Substitutions in a minibinder for centromere protein X

The surface that this binder covers on centromere protein X, from Percomorphaceae, is mostly helical and mostly hydrophobic. Leucine and phenylalanine side chains make up much of it, with a few polar and charged residues among them. All structures and binding outcomes described here come from computation, and none has been measured.

Target sequence: MAESDIEVTFRKETVGKLISSFFKEDKSRLSVEATLLVAEMLKIFVQEATVRSQKQAECEDCDRVDIEHFEKILPQLLLDF

Starting binder, 67 residues: SLPIKIIDALKKFVKEIVSDNLRDKALSALDTLKKLIEESDDPVEQETAAAVGLFIVWIMFEKSDNQ

Predicted structure:
Amino acid sequence: MAESDIEVTFRKETVGKLISSFFKEDKSRLSVEATLLVAEMLKIFVQEATVRSQKQAECEDCDRVDIEHFEKILPQLLLDF
Amino acid sequence: SLPIKIIDALKKFVKEIVSDNLRDKALSALDTLKKLIEESDDPVEQETAAAVGLFIVWIMFEKSDNQ
């Protein structure tokens, strides 16, 4: 695996399918361009979540990042985006 | 696995923070994603599903918080 979760690649066909099914917009289908933009947003979103979780672990003097650190930063992450 | 842990963390957040109207919808979506992750042999698909879960929670949180 490359440098960790900071550099992630998502399966854009899966992104498009899932987004369409969950939001049940009267569709026209989600365009290819919209799907690519969502996939890029997910990448940025995950990268930011990872960075904030790492900083949270540092603030708590933890040796490693755990899911509890992600849980702590999640509310503010969602507010900032 | 990490994708499952992420989904479980998102479910915990939704139960605590998201309003009643959107909560059930968000939890149903997260459970569907969890099943996809559990049934998939493809790590990229598993990671994609977890990321979609985060996106869905963000969307539901935004709708709830704007009230």

The binder's first helix lies along the target from I67 to L78, and its second passes the target's L18 and F22. Its third helix spans the site, from the target's F10 and R11 to L79 and F81. Each round makes one substitution in the working design, meaning the best binder so far, and is judged against it.

In round 1, introducing D65L near the end of the binder's third helix raises its predicted affinity for the target. Both the aspartate and the leucine only graze the target's L79, so the contacts do not explain the gain. One possibility is that a negative charge is unwelcome beside this hydrophobic stretch. D65L joins the working design.

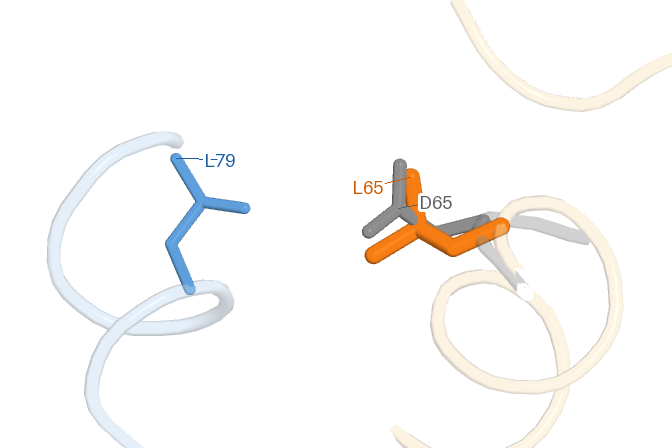
D65L beside the target's L79, with the old side chain in gray, the new one in orange and the target in blue. Dashes in these pictures mark polar contacts in a single prediction; a bond that most other predictions lack is treated as absent in the text.

Round 2 tests K5L in the first helix, and predicted affinity falls sharply. The lysine lies against the target's I67, whereas the leucine hardly reaches it. Lysine has a long hydrocarbon stem beneath its charge, and the shorter, branched leucine may lack the reach to replace it, although the lost charge could also matter. The binder keeps K5.

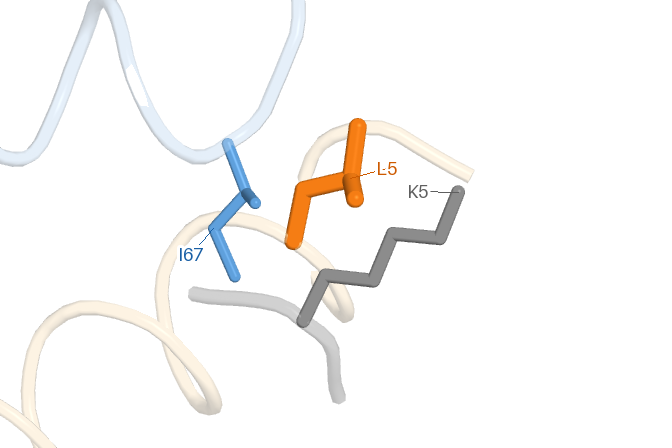
K5L beside the target's I67.

In round 3, the K12Q variant's modelled grip on the target is looser than before. This first-helix lysine forms a salt bridge with the target's E71, while the neutral glutamine finds no lasting partner. Loss of the charge pair is the likely cause, and K12 stays.

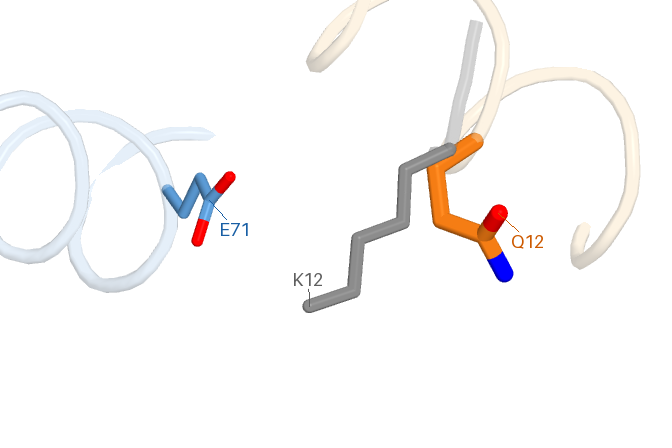
K12Q shown with the target's E71.

Introducing F61Y into the third helix in round 4 keeps predicted affinity about where it was. Either ring rests on the target's L78 and L79, and the added hydroxyl appears neither to help nor to interfere. With no gain, the working design retains F61.

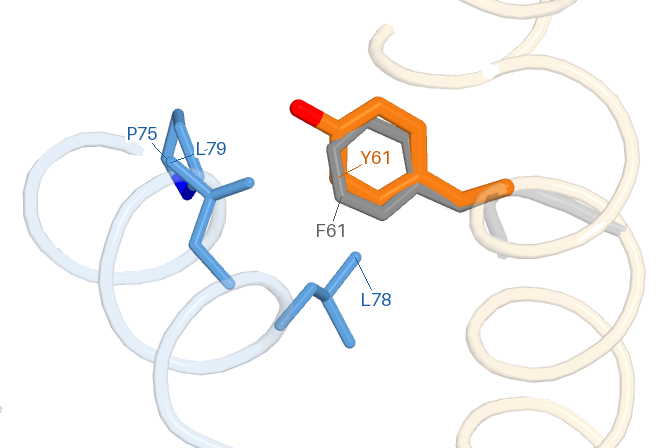
F61Y near the target's P75, L78 and L79.

Round 5 makes W58L, also in the third helix, and computed affinity goes down. Leucine meets the same target residues as tryptophan does in this model: F45, L78 and F81. Touching the same partners need not mean covering them equally, however, and the smaller side chain probably buries less of their surface. W58 is retained.

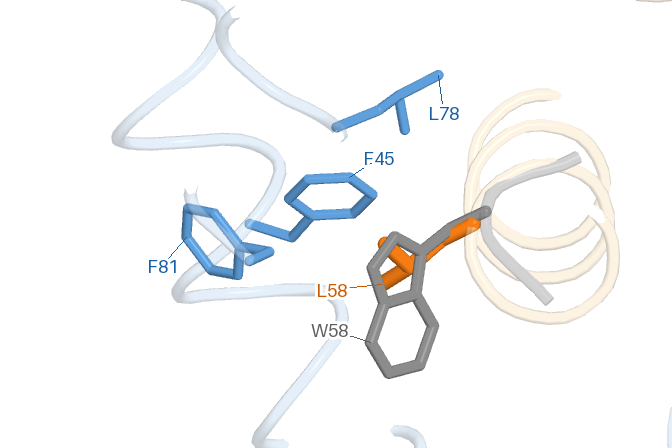
W58L among the target's F45, L78 and F81.

The E62K variant of round 6 is predicted to hold the target more tightly. The third-helix glutamate has no stable contact, but the lysine donates hydrogen bonds to the backbone of the target's L78 and L79. An ammonium group suits backbone carbonyl oxygens as a carboxylate cannot, which plausibly contributes to the gain.

Contacts also shift farther away. The binder's E45 gains a salt bridge to the target's R11 and a hydrogen bond to its T14. The binder's K25 replaces T32 and L33 against the target's F22, and the binder's I56 leaves the target's F23. E62K is carried forward alongside D65L.

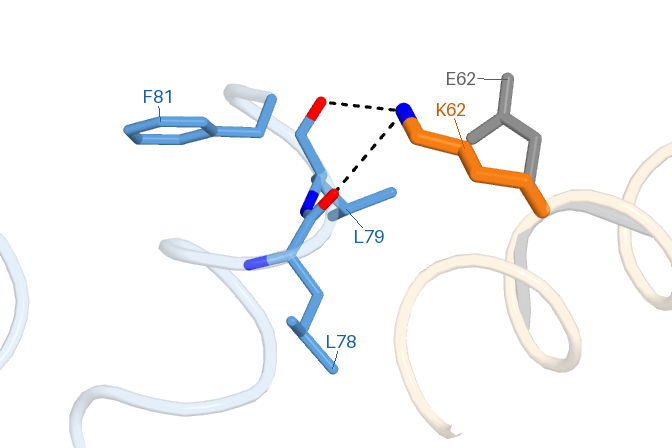
E62K with the target's L78, L79 and F81.

In round 7, introducing F61W lowers the binder's predicted affinity. Tryptophan keeps the contacts with the target's L78 and L79 and adds P75, but the binder's K62 loses its hydrogen bond to the target's L78. At the target's F22, binder residues T32 and L33 take over from K25 and M60. Since tyrosine is tolerated here, the bulkier double ring may be disturbing the neighboring fit. F61 remains.

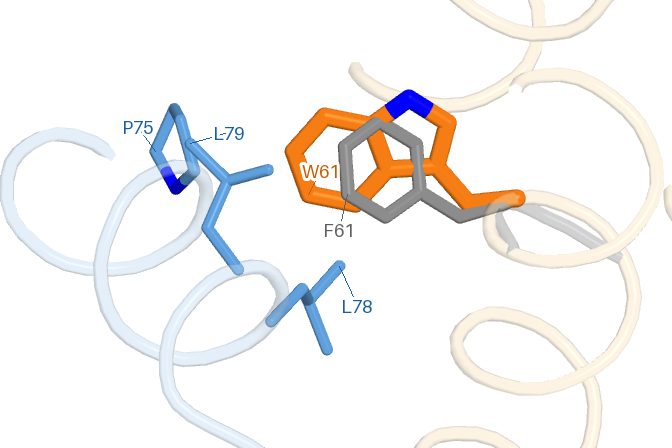
F61W alongside the target's P75, L78 and L79.

Round 8 tries W58V, and computed affinity drops steeply. In the current working design, the tryptophan contacts the target's M41, F45, L78 and F81 and hydrogen-bonds to the L78 backbone. Valine keeps only the nonpolar contacts with F45 and L78, and among other shifts the binder's E45 loses its polar links. Valine is smaller than leucine and less suited to a helix, which may explain its greater cost. The substitution is discarded.

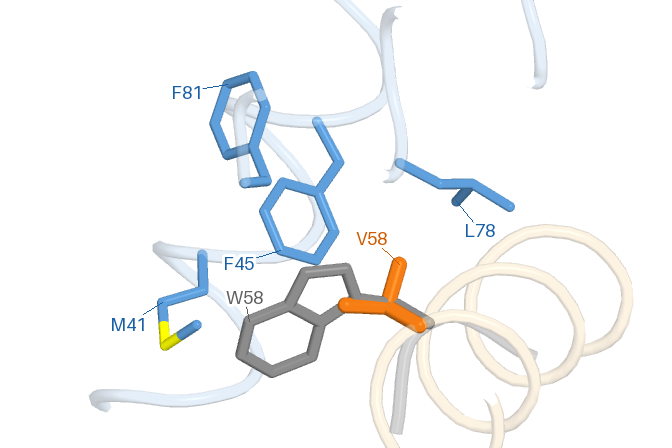
W58V among the target's M41, F45, L78 and F81.

In round 9, the L36D variant's predicted grip is about as tight as before. The second-helix leucine sits against the target's L18, which the aspartate only brushes, and the binder's E45 adds a contact with the target's R11. Tolerance of so drastic a chemical change suggests that position 36 contributes little. L36 stays.

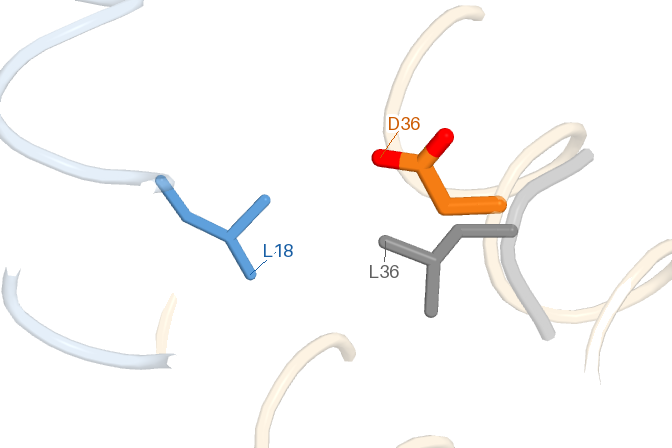
L36D next to the target's L18.

Introducing L65F in round 10 reduces expected affinity. Phenylalanine settles against the target's L79, which leucine merely skims, while the binder's T32 and L33 replace K25 and M60 at the target's F22. The closer local contact does not explain the loss, though accommodating the ring may shift the binder unfavorably. The working design keeps L65.

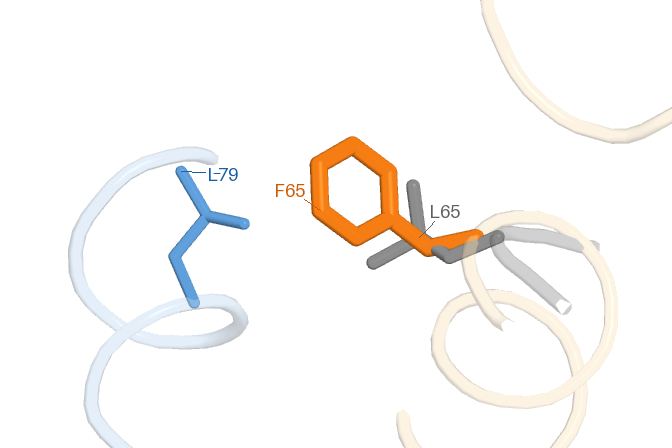
L65F beside the target's L79.

Round 11 tests W58Y, and predicted affinity holds roughly level. Tyrosine preserves the contacts with the target's M41, F45, L78 and F81, and hydrogen-bonds to the backbone of F81 in place of L78. A large aromatic ring seems to be what this site needs. The exchange at the target's F22 seen in round 10 recurs without penalty, so it is unlikely to explain that round's loss alone. W58 stays in place.

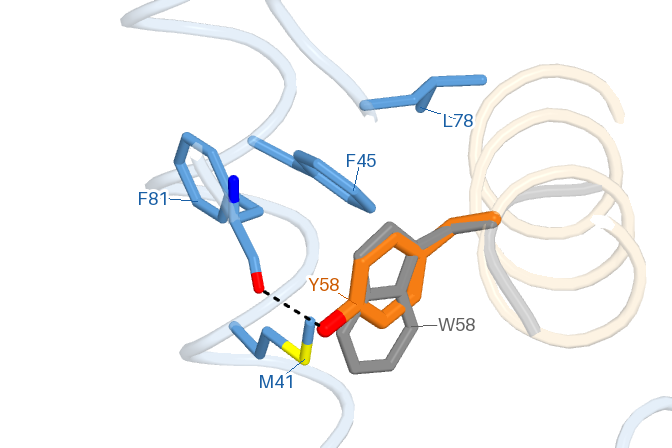
W58Y with the target's M41, F45, L78 and F81.

The I6V variant of round 12 has a modelled grip much like that of the working design. Both branched side chains reach from the first helix to the target's F70, so the extra carbon of isoleucine appears dispensable. The substitution is not adopted.

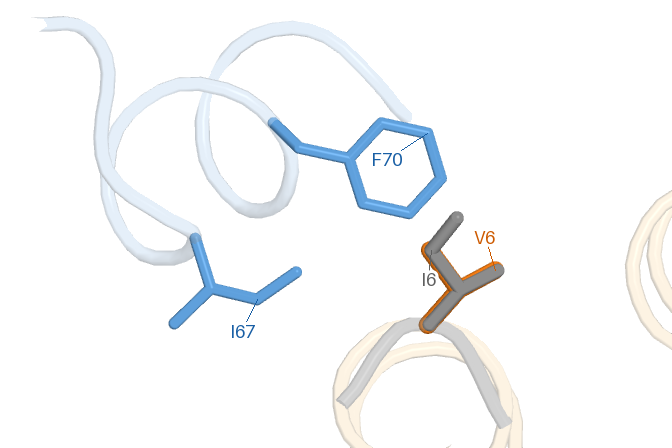
I6V near the target's I67 and F70.

In round 13, introducing W58K greatly lowers predicted affinity. Lysine still meets the target's F45 and F81 and bonds to the F81 backbone, but it gives up M41 and L78. Elsewhere, the binder's K62 gains contact with the target's L79, its E45 loses the salt bridge, and its K25 and M60 leave the target's F22. A thin, charged chain is probably a poor substitute for a ring in this hydrophobic cluster, even with a hydrogen bond. W58 is kept.

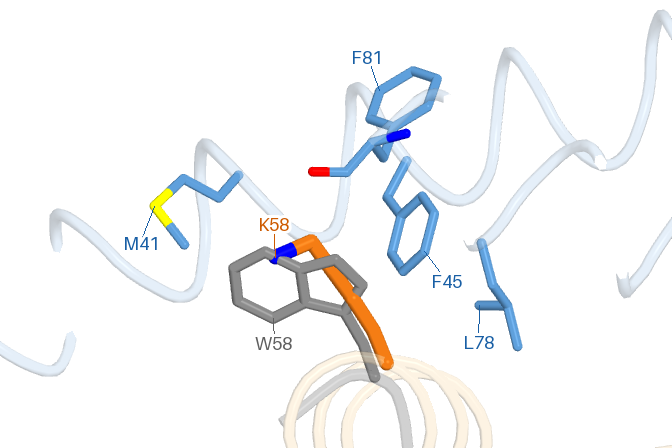
W58K among the target's M41, F45, L78 and F81.

Round 14 makes K12R, with little change in computed affinity. Arginine forms the same salt bridge to the target's E71 as lysine. Together with the glutamine result, this suggests that positive charge matters more than which side chain supplies it. K12 remains in the working design.

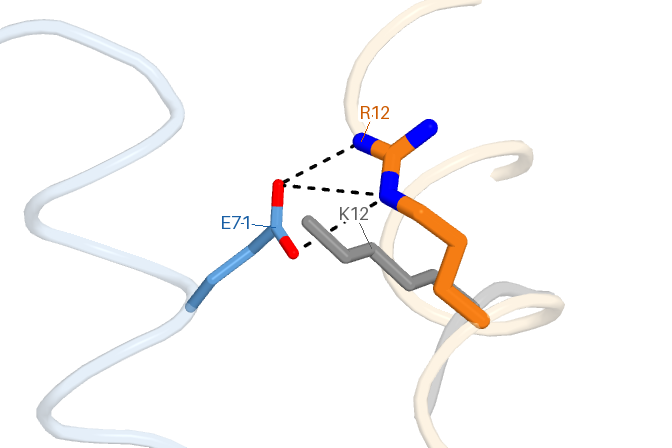
K12R shown with the target's E71.

In round 15, the A51R variant's predicted grip is far looser than before. The third-helix alanine tucks its methyl group against the target's F10 and L42. With arginine, the binder cannot be placed reliably on the target, so there are no new contacts to interpret. The likely difficulty is a long, charged side chain in a small nonpolar space. A51 stays.

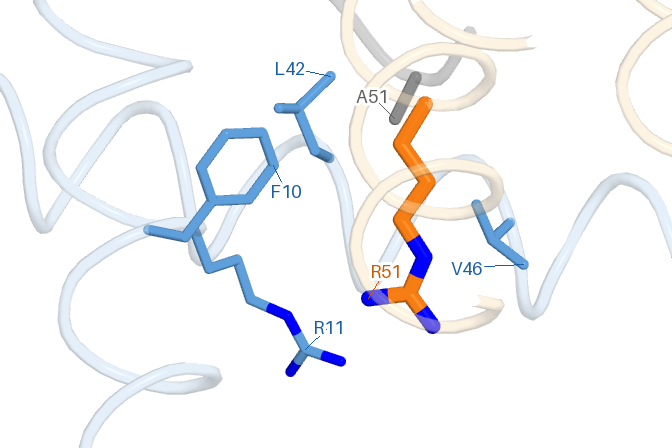
A51R with the target's F10, R11, L42 and V46.

Introducing I17Y into the first helix in round 16 raises predicted affinity. Isoleucine makes no persistent contact, whereas tyrosine reaches the target's P75. Aromatic faces often stack well against proline rings, and this one seems to extend the interface while leaving other contacts intact. I17Y is carried forward.

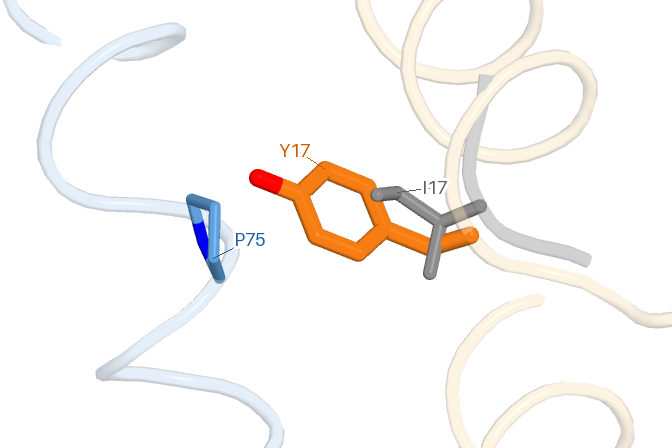
I17Y beside the target's P75.

Round 17 tries T48Q in the third helix, and expected affinity declines. Threonine fits against the target's F10 and T14 and hydrogen-bonds to the backbone of its R11. Glutamine makes only glancing contact with the target's R11, T14 and V15, and the binder's E45 also loses its links to R11 and T14. The longer side chain probably cannot reproduce threonine's close fit. T48 is retained.

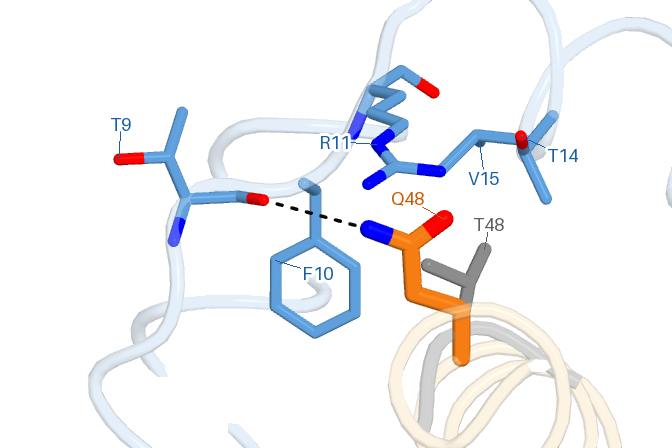
T48Q near the target's T9, F10, R11, T14 and V15.

The L36F variant of round 18 is predicted to grip about as firmly as the working design. Leucine now only brushes the target's L18, while phenylalanine lies against both T14 and L18. The binder's E45, however, loses its salt bridge and hydrogen bond. The changes may cancel, or none may matter much. L36 is kept.

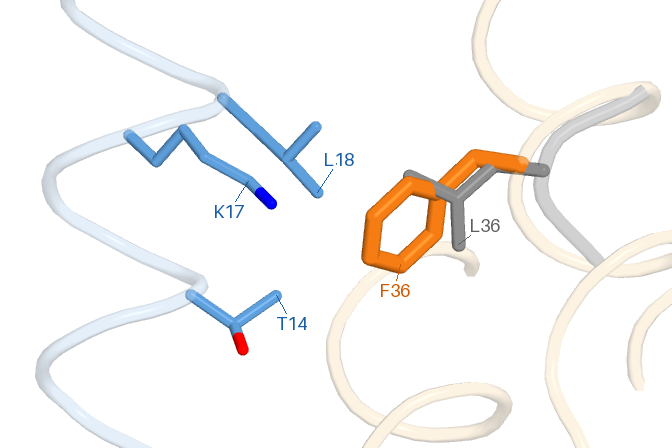
L36F with the target's T14, K17 and L18.

In round 19, introducing W58Y into the binder, which now carries Y17, again leaves predicted affinity about the same. Both rings contact the target's M41, F45, L78 and F81. Tyrosine adds a hydrogen bond to the F81 backbone without apparent benefit, which supports the view that nonpolar coverage matters most here. W58 stays.

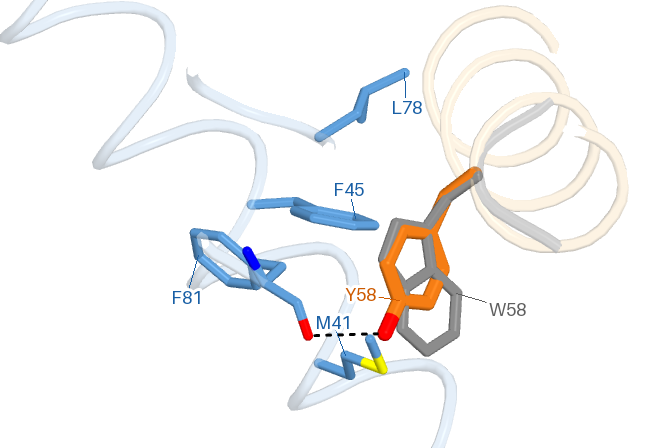
W58Y shown among the target's M41, F45, L78 and F81.

The best design of the series combines I17Y, E62K and D65L. It is predicted to bind far better than the starting binder, and its interface is modelled with confidence.

Final sequence: SLPIKIIDALKKFVKEYVSDNLRDKALSALDTLKKLIEESDDPVEQETAAAVGLFIVWIMFKKSLNQ

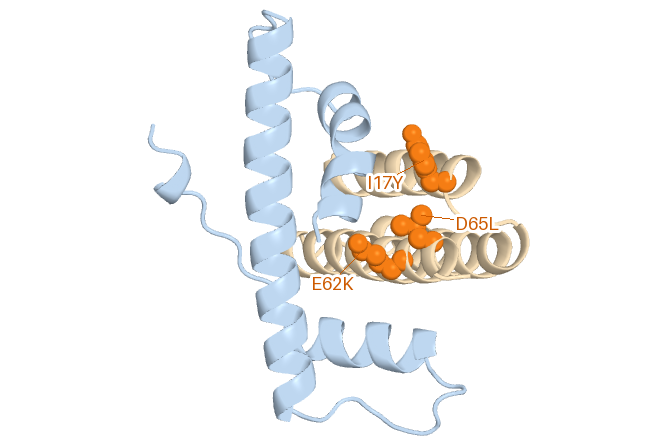
The whole final complex, with the target in pale blue, the binder in pale orange and the side chains from I17Y, E62K and D65L as orange spheres.

Against this target, the predictions favor a third helix whose side chains are matched in size to a hydrophobic surface. Binder position 58 calls for tryptophan or tyrosine to cover the target's M41, F45, L78 and F81, and position 61 for phenylalanine or tyrosine against the target's L78 and L79. Small residues are favored toward the other end, with alanine at 51 and a hydrogen-bonding threonine at 48. The binder's F13 and F55 also make broad nonpolar contacts, though no substitution tests them.

Around this core, the predictions favor lysine at binder position 5 beside the target's I67, a positive charge at 12 for the target's E71, and tyrosine at 17 against the target's P75. Near the target's L79, they favor lysine at 62 to bond to the backbone and leucine at 65. Binder positions 6 and 36 tolerate the changes tried. The choices to avoid are a smaller aliphatic or charged residue at 58, arginine at 51, leucine at 5, glutamine at 12 or 48, and acidic residues at 62 or 65. Tryptophan at 61 and phenylalanine at 65 are also disfavored: each adds local contact with the target, yet lowers predicted affinity.